User: How can a nanobody grip a site that combines an exposed strand, whose backbone needs hydrogen-bond partners, with greasy helical surfaces bordered by charges? The target is a GGDEF domain-containing protein from Actinomycetes.

Target sequence: MTREPFTPTVRSQTDLEAAWRRLMGPWSFGGQSVWMMLIVDDVPLPQLTEITETDEPDVQITANLAALLRRLEDDVVPGARFAFLLSRPGSGFITALDRRRASALYDAARAAAVSCEVVHLATKGAIRPIPPDELDALAPTA

Starting nanobody: DVQLVESGGGLVQPGGSLRLSCAASESMSVNSLYAWYRQGPGEQRELVAVIINGGITAYADSVKGRFTISRDNAKNMVYLLMSNLRPEDTAVYYCNRNFTGPWGQGTQVTVSS

The predicted pose of the binder on its target:
Amino acid sequence: MTREPFTPTVRSQTDLEAAWRRLMGPWSFGGQSVWMMLIVDDVPLPQLTEITETDEPDVQITANLAALLRRLEDDVVPGARFAFLLSRPGSGFITALDRRRASALYDAARAAAVSCEVVHLATKGAIRPIPPDELDALAPTA
Amino acid sequence: DVQLVESGGGLVQPGGSLRLSCAASESMSVNSLYAWYRQGPGEQRELVAVIINGGITAYADSVKGRFTISRDNAKNMVYLLMSNLRPEDTAVYYCNRNFTGPWGQGTQVTVSS
């Protein structure tokens, strides 16, 4: 009997979504969390980091995250790409708070000058992207 | 809610060492991020060290090579080992999960020649 390890390669939003589904496992949320994935040479590190129980983002939280991302990029994982997933209970309709939480993550990555993948939202039974262009205005699709 | 209580501070001479402890009131998740911060007189609180899953750590430039963050999940403890202390390391040191409050009382470290 052979066992084939799951070693995802993340090169697209579809790859990233599949990686999130694989690494998060069954969806069960008692509260709001932010999850961080580090991707090195297109391969995500196997353990996710939970940045737990943030409600409304503020300037200090965003600055603290930017400082962390900058230190990780400089000293630990140069050239890494960062990916974030928002998890919460409730429906999969993207709320104004979801947009503000995603915007804060994009702002932190921009301030840290690190590569940030599209942010995803995970709710019961659903995972979907929150692209940065959908925070300001919807971009037309071709 | 997790309560985090800092201890181990004190008065030390330059070049000395201290180990700060952070006790969590609940079991620590291997996925959770823990960090040490410090606040000197009249200054804003600054990130000093962070530990994330897999034992990955990162440090402020001012303490790199001198401070070591570690965690013991079985004991619900986070540690900050401080070596080669300097007067500018004088501050109240705080342990927190992630980047949010509430903040505890902290533990005072004073480095005085």
């Amino acid at each position: 009997m052979t066992r084939e390890p799951f070693t995802p390669t993340v090169r697209s939003q579809t790859d990233l979504e599949a990686a999130w589904r694989r690494l998060m496992g069954p969806w069960s949320f008692g509260g709001q969390s932010v999850w961080m994935m580090l991707i090195v040479d297109d391969v995500p590190l196997p353990q996710l980091t939970e940045i737990t129980e943030t409600d409304e983002p503020d300037v200090q939280i965003t600055a603290n995250l930017a400082a962390l991302l900058r230190r990780l990029e400089d000293d630990v994982v140069p050239g890494a790409r960062f990916a974030f997933l928002l998890s919460r209970p409730g429906s999969g309709f993207i709320t104004a708070l979801d947009r503000r939480r995603a915007s804060a993550l994009y702002d932190a990555a921009r301030a840290a000058a690190v590569s940030c993948e599209v942010v995803h939202l995970a709710t019961k039974g659903a995972i979907r992207p929150i692209p940065p262009d959908e925070l300001d205005a919807l971009a037309p699709t071709a | 809610d997790v309560q985090l209580v800092e201890s181990g501070g004190g008065l030390v001479q330059p070049g000395g060492s201290l180990r700060l402890s952070c006790a969590a009131s609940e079991s620590m998740s291997v996925n959770s991020l823990y960090a040490w911060y410090r606040q000197g007189p009249g200054e804003q609180r600054e990130l000093v060290a962070v530990i994330i899953n897999g034992g990955i750590t990162a440090y402020a430039d001012s303490v790199k090579g001198r401070f070591t963050i570690s965690r013991d999940n079985a004991k619900n403890m986070v540690y900050l080992l401080m070596s080669n202390l300097r007067p500018e390391d004088t501050a109240v040191y705080y342990c927190n999960r992630n980047f949010t409050g509430p903040w505890g009382q902290g533990t005072q470290v004073t480095v005085s020649s």

Reply: It has to satisfy polar groups while covering hydrophobic ones. Initially, the binder's CDR1 pairs with the strand while CDR2 and CDR3 reach the helical surfaces. Every structure and binding outcome here is computed, not measured. Numbering is sequential along each chain, without an antibody scheme, and the incumbent is the best design so far.

User: In CDR1, Asn31 touches target Trp35 and pairs backbones with Glu50. In CDR3, Arg97 grazes target Glu53 and Asn98 meets Ile51. Is N31H with R97V and N98H predicted to make the binder stickier?

Reply: No, it is predicted to be less sticky. His31 adds a hydrogen bond to target Leu48's backbone, while Val97 and His98 lie by Thr52. Losing position 98's contact with Ile51 may matter, but no substitution is isolated.

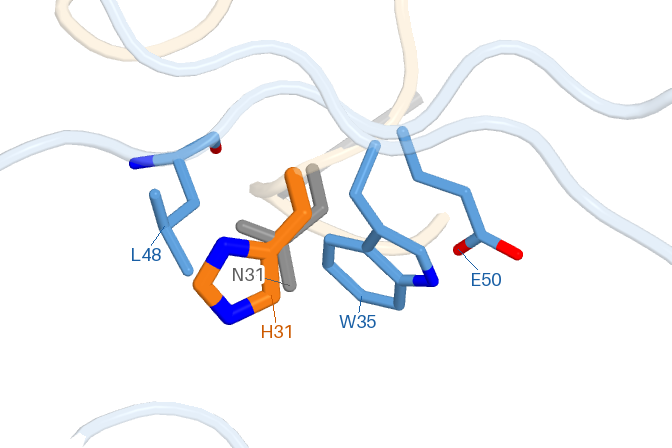
N31H near target Trp35, Leu48 and Glu50, with the old side chain gray, the new one orange and target residues blue. Dashes in these pictures mark polar contacts in a single prediction; a bond that most other predictions lack is treated as absent in the text.

User: What would you expect from N31D and N98D, replacing those same asparagines beside the target's strand?

Reply: Expect much weaker binding. The mutant has no reliable modelled placement. Added negative charges plausibly clash with a strand already carrying Glu50.

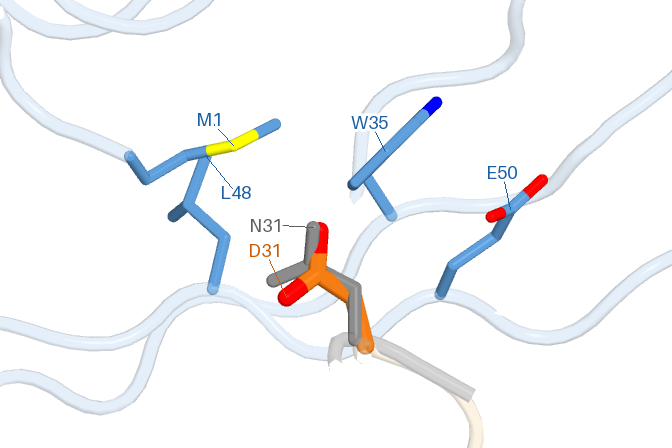
N31D near target Trp35, Leu48 and Glu50.

User: Asn98 contacts target Ile51, and Thr100 contacts Thr54. Would N98S with T100N be expected to raise or lower binding?

Reply: Raise it, the predictions say. Ser98 hydrogen-bonds to target Thr52's backbone, and Asn100 settles against Ile61. These small, uncharged side chains may fit better between strand and helix. This mutant becomes the incumbent.

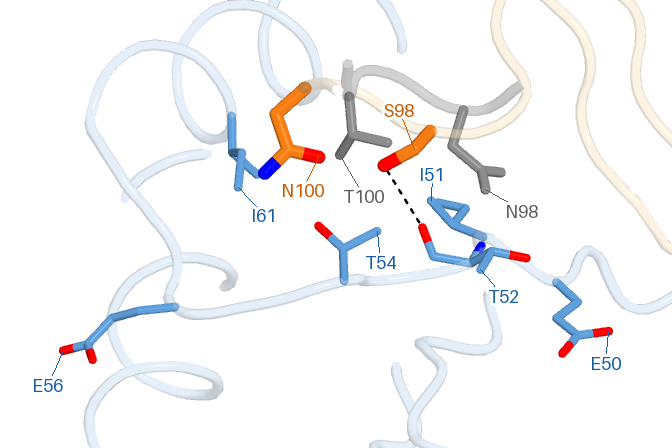
N98S and T100N near target Ile51, Thr52, Thr54 and Ile61.

User: Asn31 touches target Trp35, Leu33 covers Thr49 and Ile51, and Ser98 bonds to Thr52. N31H, L33V and S98A: good idea or bad?

Reply: Bad, as predicted binding drops. His31 again bonds to target Leu48, but Val33 no longer reaches Ile51 and Ala98 lacks the hydroxyl that bonded to Thr52. Either shortening could loosen the fit.

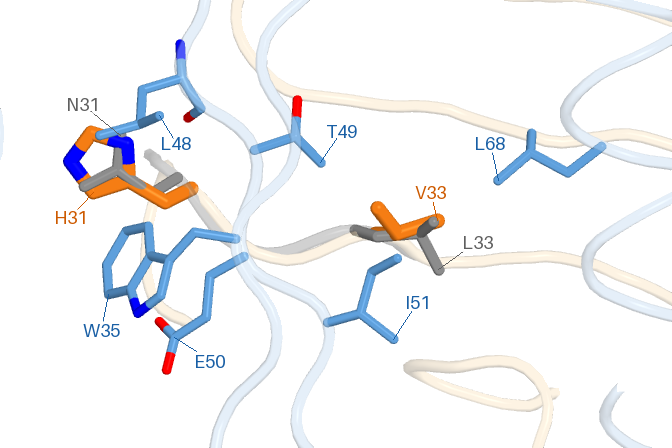
N31H and L33V near target Leu48, Thr49 and Ile51.

User: In CDR2, Ile56 rests against target Val76, which Thr57 only brushes. Is I56Y with T57R predicted to make the binder stickier?

Reply: No, about equally sticky in the model. Tyr56 also reaches target Leu45, while Arg57 remains marginal. This edge apparently accommodates larger side chains without rewarding them. The incumbent stays.

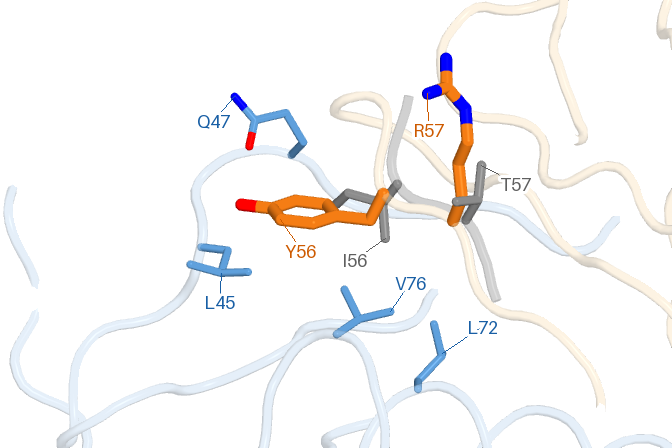
I56Y and T57R near target Leu45 and Val76.

User: Leu33 contacts target Thr49 and Ile51, and CDR2's Ile52 contacts Thr49 and Leu72. What would you expect from L33M with I52N?

Reply: Expect far weaker binding. Met33 trades target Ile51 for Leu68, Asn52 loses Leu72, and binder Asn53 loses contacts with Gln47 and Leu48. A polar amide probably cannot replace isoleucine's hydrophobic fit.

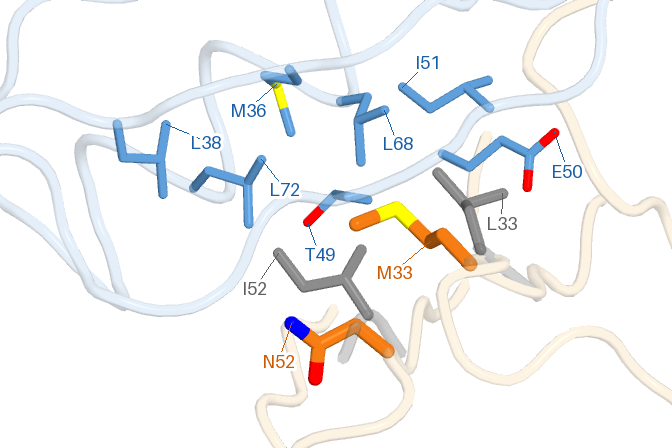
L33M and I52N near target Thr49, Ile51, Leu68 and Leu72.

User: CDR1's Ser32 only skims target Glu50. Would S32P be expected to raise or lower binding?

Reply: Lower it, the predictions suggest. Pro32 is equally aloof, and although binder Ser29 gains a bond to target Glu50, contacts with Trp35 and Leu48 disappear. Proline may constrain the loop awkwardly where it follows the strand.

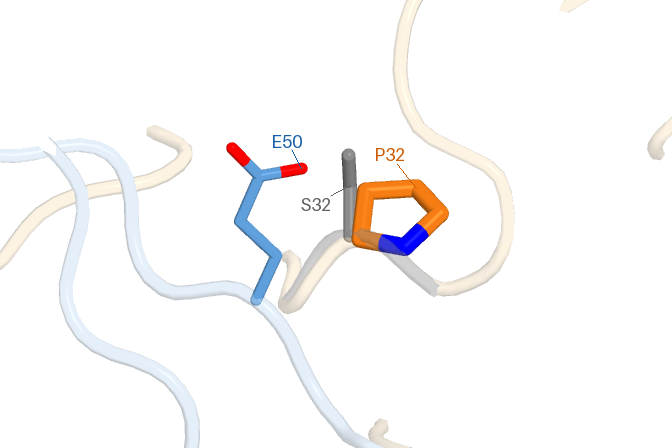
S32P near target Glu50.

User: Asn31 touches target Trp35, Ser32 skims Glu50, and Arg97 now hydrogen-bonds to Thr52. N31Y, S32H and R97V: good idea or bad?

Reply: Bad, with a predicted drop. Tyr31 adds contact with target Leu48, His32 bonds to Glu50, and Val97 touches Thr52 without that hydrogen bond. R97V has appeared in a mutant predicted to be weaker before, making it a suspect, though the contacts don't settle this.

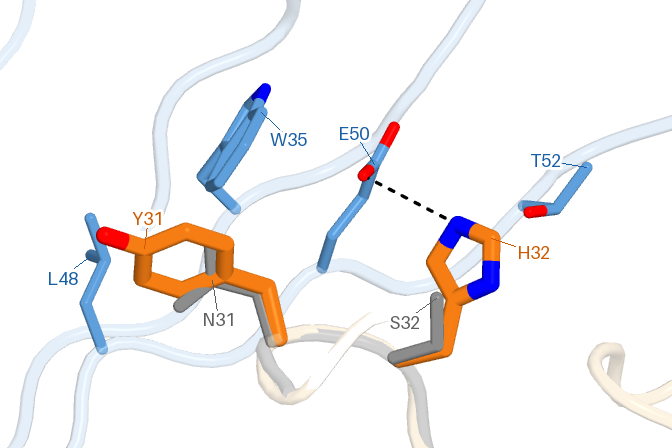
N31Y and S32H near target Trp35, Leu48 and Glu50.

User: Arg97 bonds to target Thr52, and Asn100 lies against Ile61. Is R97K with N100D predicted to make the binder stickier?

Reply: No, far less sticky by prediction. Lys97 touches target Thr52 without the bond. Asp100 keeps Ile61 and bonds to Thr54's backbone, but sits near Asp55, so repulsion between carboxylates is a likely cost.

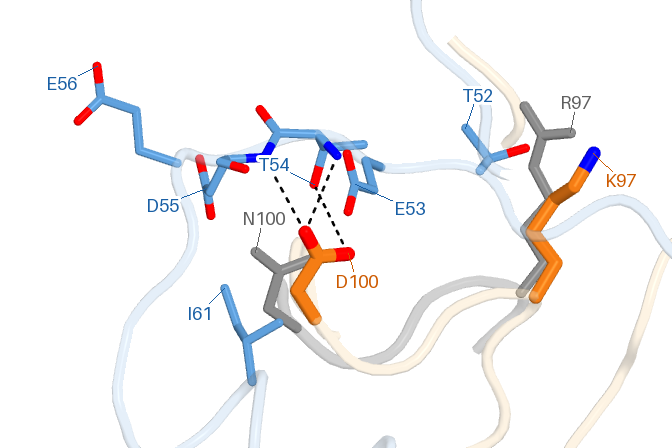
R97K and N100D near target Thr52, Thr54, Asp55 and Ile61.

User: CDR3's Phe99 nestles among target Ile51, Ile61, Asn64, Leu65 and Leu68. What would you expect from F99L?

Reply: Expect stronger binding, probably. Leu99 gives up target Leu68 but retains the rest, including a backbone bond to Asn64. Binder Ser98 now touches Thr52 without bonding to it. A smaller hydrophobic group may seat more comfortably in this pocket. This is the new incumbent.

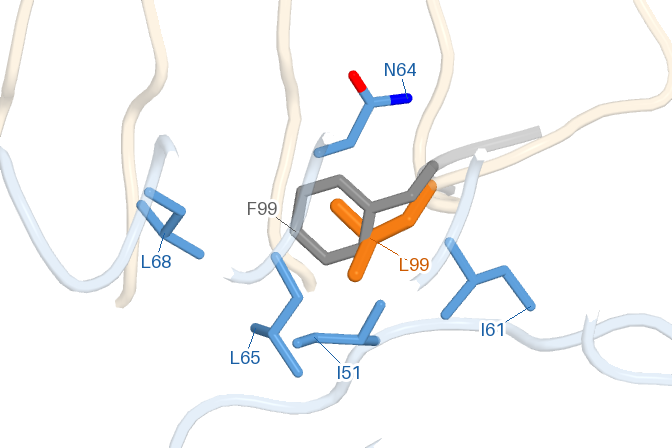
F99L among target Ile51, Ile61, Asn64, Leu65 and Leu68.

User: With Ser98 against target Thr52 and Leu99 in that pocket, would S98Q with L99E be expected to raise or lower binding?

Reply: Lower it sharply, by prediction, leaving no dependable bound arrangement. Burying glutamate among hydrophobic residues would strip its water without compensation, and the longer Gln98 may contribute too.

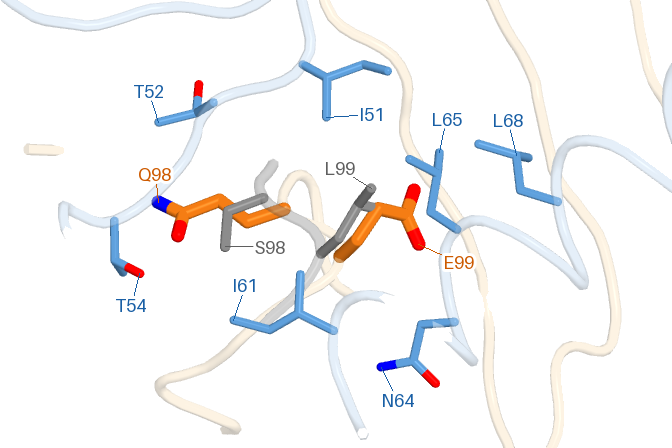
S98Q and L99E near target Ile51, Thr52, Ile61 and Leu65.

User: Thr57 hardly reaches target Val76. T57G: good idea or bad?

Reply: Bad, since computed binding falls. Gly57 is just as peripheral, and binder Ala58 gains contact with target Arg71, so the contacts don't explain it. Glycine may make CDR2 too flexible here.

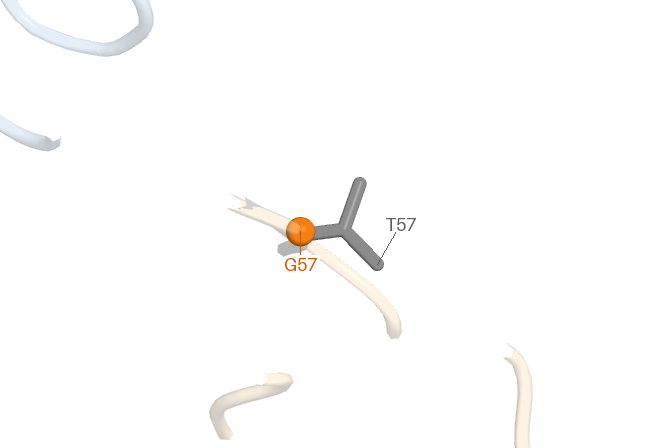
T57G, with no target residue close enough to draw.

User: Asn31 still touches target Trp35 and pairs with Glu50. Is N31H alone predicted to make the binder stickier?

Reply: No, predicted stickiness is about equal. His31 preserves both interactions, and backbone pairing needs no particular side chain. The earlier losses with N31H therefore probably came from its companions. The incumbent stays.

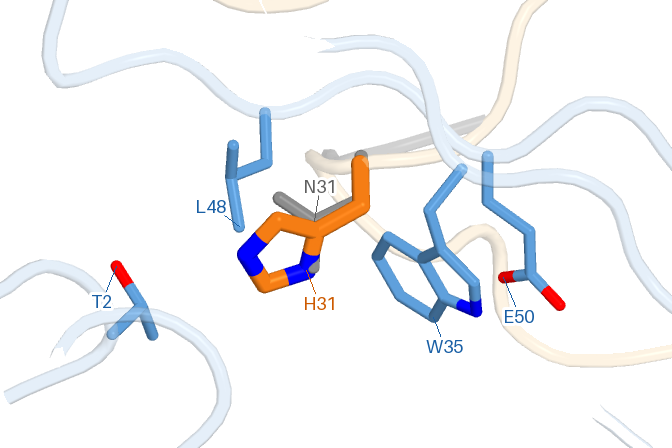
N31H near target Trp35, Leu48 and Glu50.

User: Leu33 contacts target Ile51, and Arg97 bonds to Thr52 through both side chain and backbone. What would you expect from L33M with R97G?

Reply: Expect roughly unchanged binding, so neither is kept. Met33 maintains target Ile51, and Gly97 maintains the backbone bond. Arginine's side chain thus seems dispensable here, and methionine's acceptability points to I52N as the earlier problem.

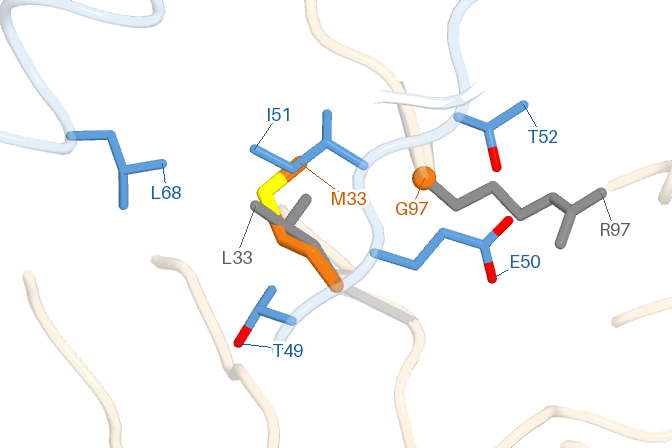
L33M and R97G near target Ile51 and Thr52.

User: Leu33 meets target Ile51, while in CDR2 Val50 meets Leu68 and Tyr59 grazes Arg71. Would L33N, V50S and Y59R be expected to raise or lower binding?

Reply: Lower it greatly, by prediction, as the model finds no convincing placement. Polar groups replace hydrophobic ones, and another positive charge may approach target Arg71. Any of these could hurt.

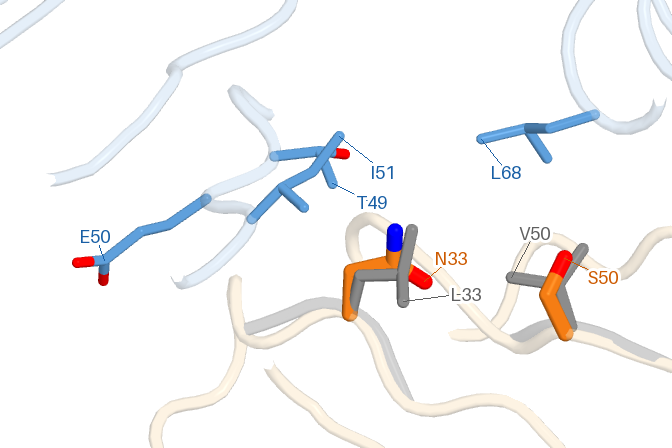
L33N and V50S, laid onto the earlier design's pose, near target Ile51 and Leu68.

User: CDR2's Asn53 touches target Gln47 and Leu48, bonding to the latter's backbone. N53G: good idea or bad?

Reply: Neither, as predicted binding holds steady. Gly53's backbone bonds to target Thr49, and binder Asn31 picks up a bond to Leu48, which may compensate. The incumbent stays.

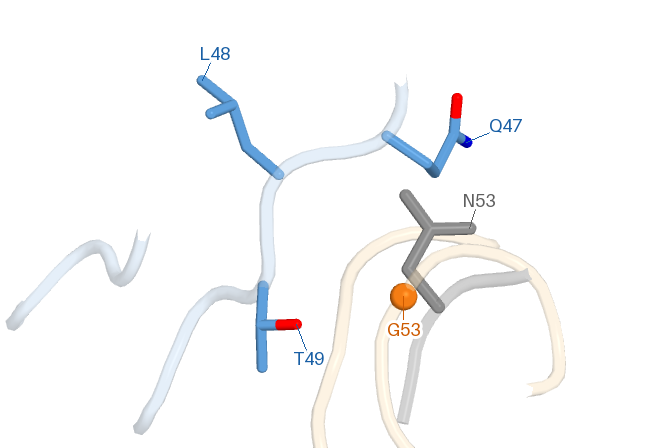
N53G near target Gln47, Leu48 and Thr49.

User: Ser32 skims target Glu50, Asn53 touches Gln47 and Leu48, and CDR2's Ala58 just brushes Arg71 and Leu72. Is S32H with N53G and A58V predicted to make the binder stickier?

Reply: Yes, stickier by prediction. His32 lies along target Glu50, Ile51 and Thr52, bonding to the strand's backbone and Thr52's side chain. Gly53 bonds to Thr49, and Val58 presses against Arg71 and Leu72, though contacts from binder Asn31 to Trp35 and Leu99 to Ile61 lapse. Since N53G alone is neutral, the gain plausibly involves His32, Val58 or both filling underused space. This mutant becomes the incumbent.

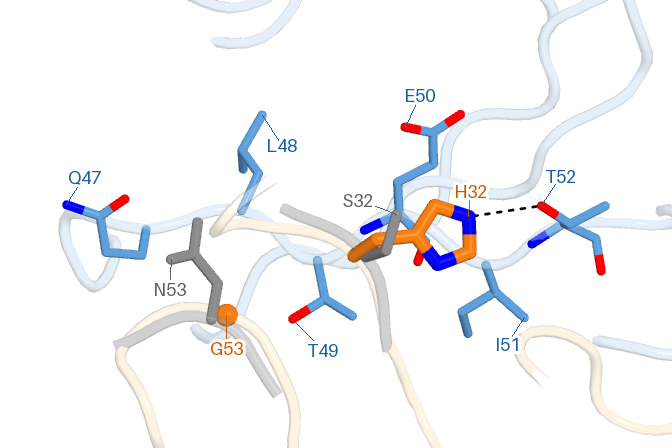
S32H and N53G along the target from Gln47 to Thr52.

User: Ile52 sits between target Thr49 and Leu72. What would you expect from I52F?

Reply: Expect much weaker binding. Phe52 additionally reaches target Met36, Gln47 and Leu68, but binder His32 loses its bonds to the strand's backbone and its contact with Ile51. The bulky ring probably nudges CDR1 out of position.

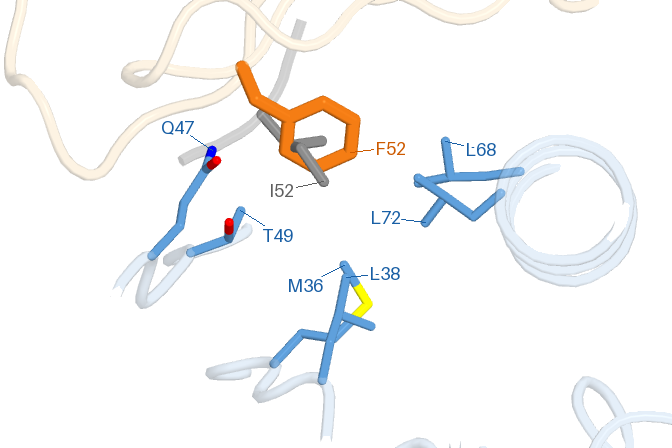
I52F near target Met36, Gln47, Thr49, Leu68 and Leu72.

User: Which design is best overall?

Reply: The one carrying S32H, N53G, A58V, N98S, F99L and T100N. It is predicted to bind far better than the start, with a confidently modelled interface.

Final sequence: DVQLVESGGGLVQPGGSLRLSCAASESMSVNHLYAWYRQGPGEQRELVAVIIGGGITVYADSVKGRFTISRDNAKNMVYLLMSNLRPEDTAVYYCNRSLNGPWGQGTQVTVSS

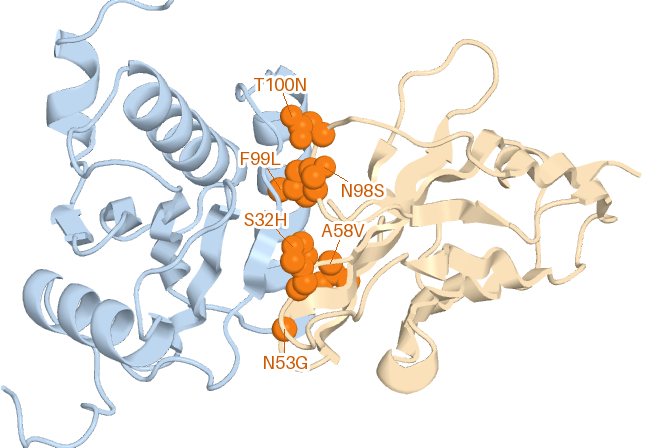
The final complex, with the target pale blue, the binder pale orange and side chains differing from the start as orange spheres.

User: What does this target want from a binder?

Reply: The predictions favor backbone pairing with its strand, from binder positions 31 and 33 to Glu50 and from 97 to Thr52. Histidine at 32 can add hydrogen bonds there, and small, uncharged polar residues suit 98 and 100.

They also favor moderately sized hydrophobic side chains: leucine or methionine at binder 33 against target Ile51, valine at 50 against Leu68, isoleucine at 52 and valine at 58 against Leu72, and leucine at 99 by Ile51 and Leu65. At the rim, binder Asp61 and Lys64 form salt bridges with target Arg71 and Asp75, though their value is untested.

The predictions disfavor acidic residues near the target's strand or in the pocket holding Leu99, polar replacements for the hydrophobic contacts, proline at binder 32, glycine at 57 and phenylalanine at 52. Several of these lessons rest on combined substitutions, but a fit that preserves the strand's hydrogen bonds appears to matter more than added bulk.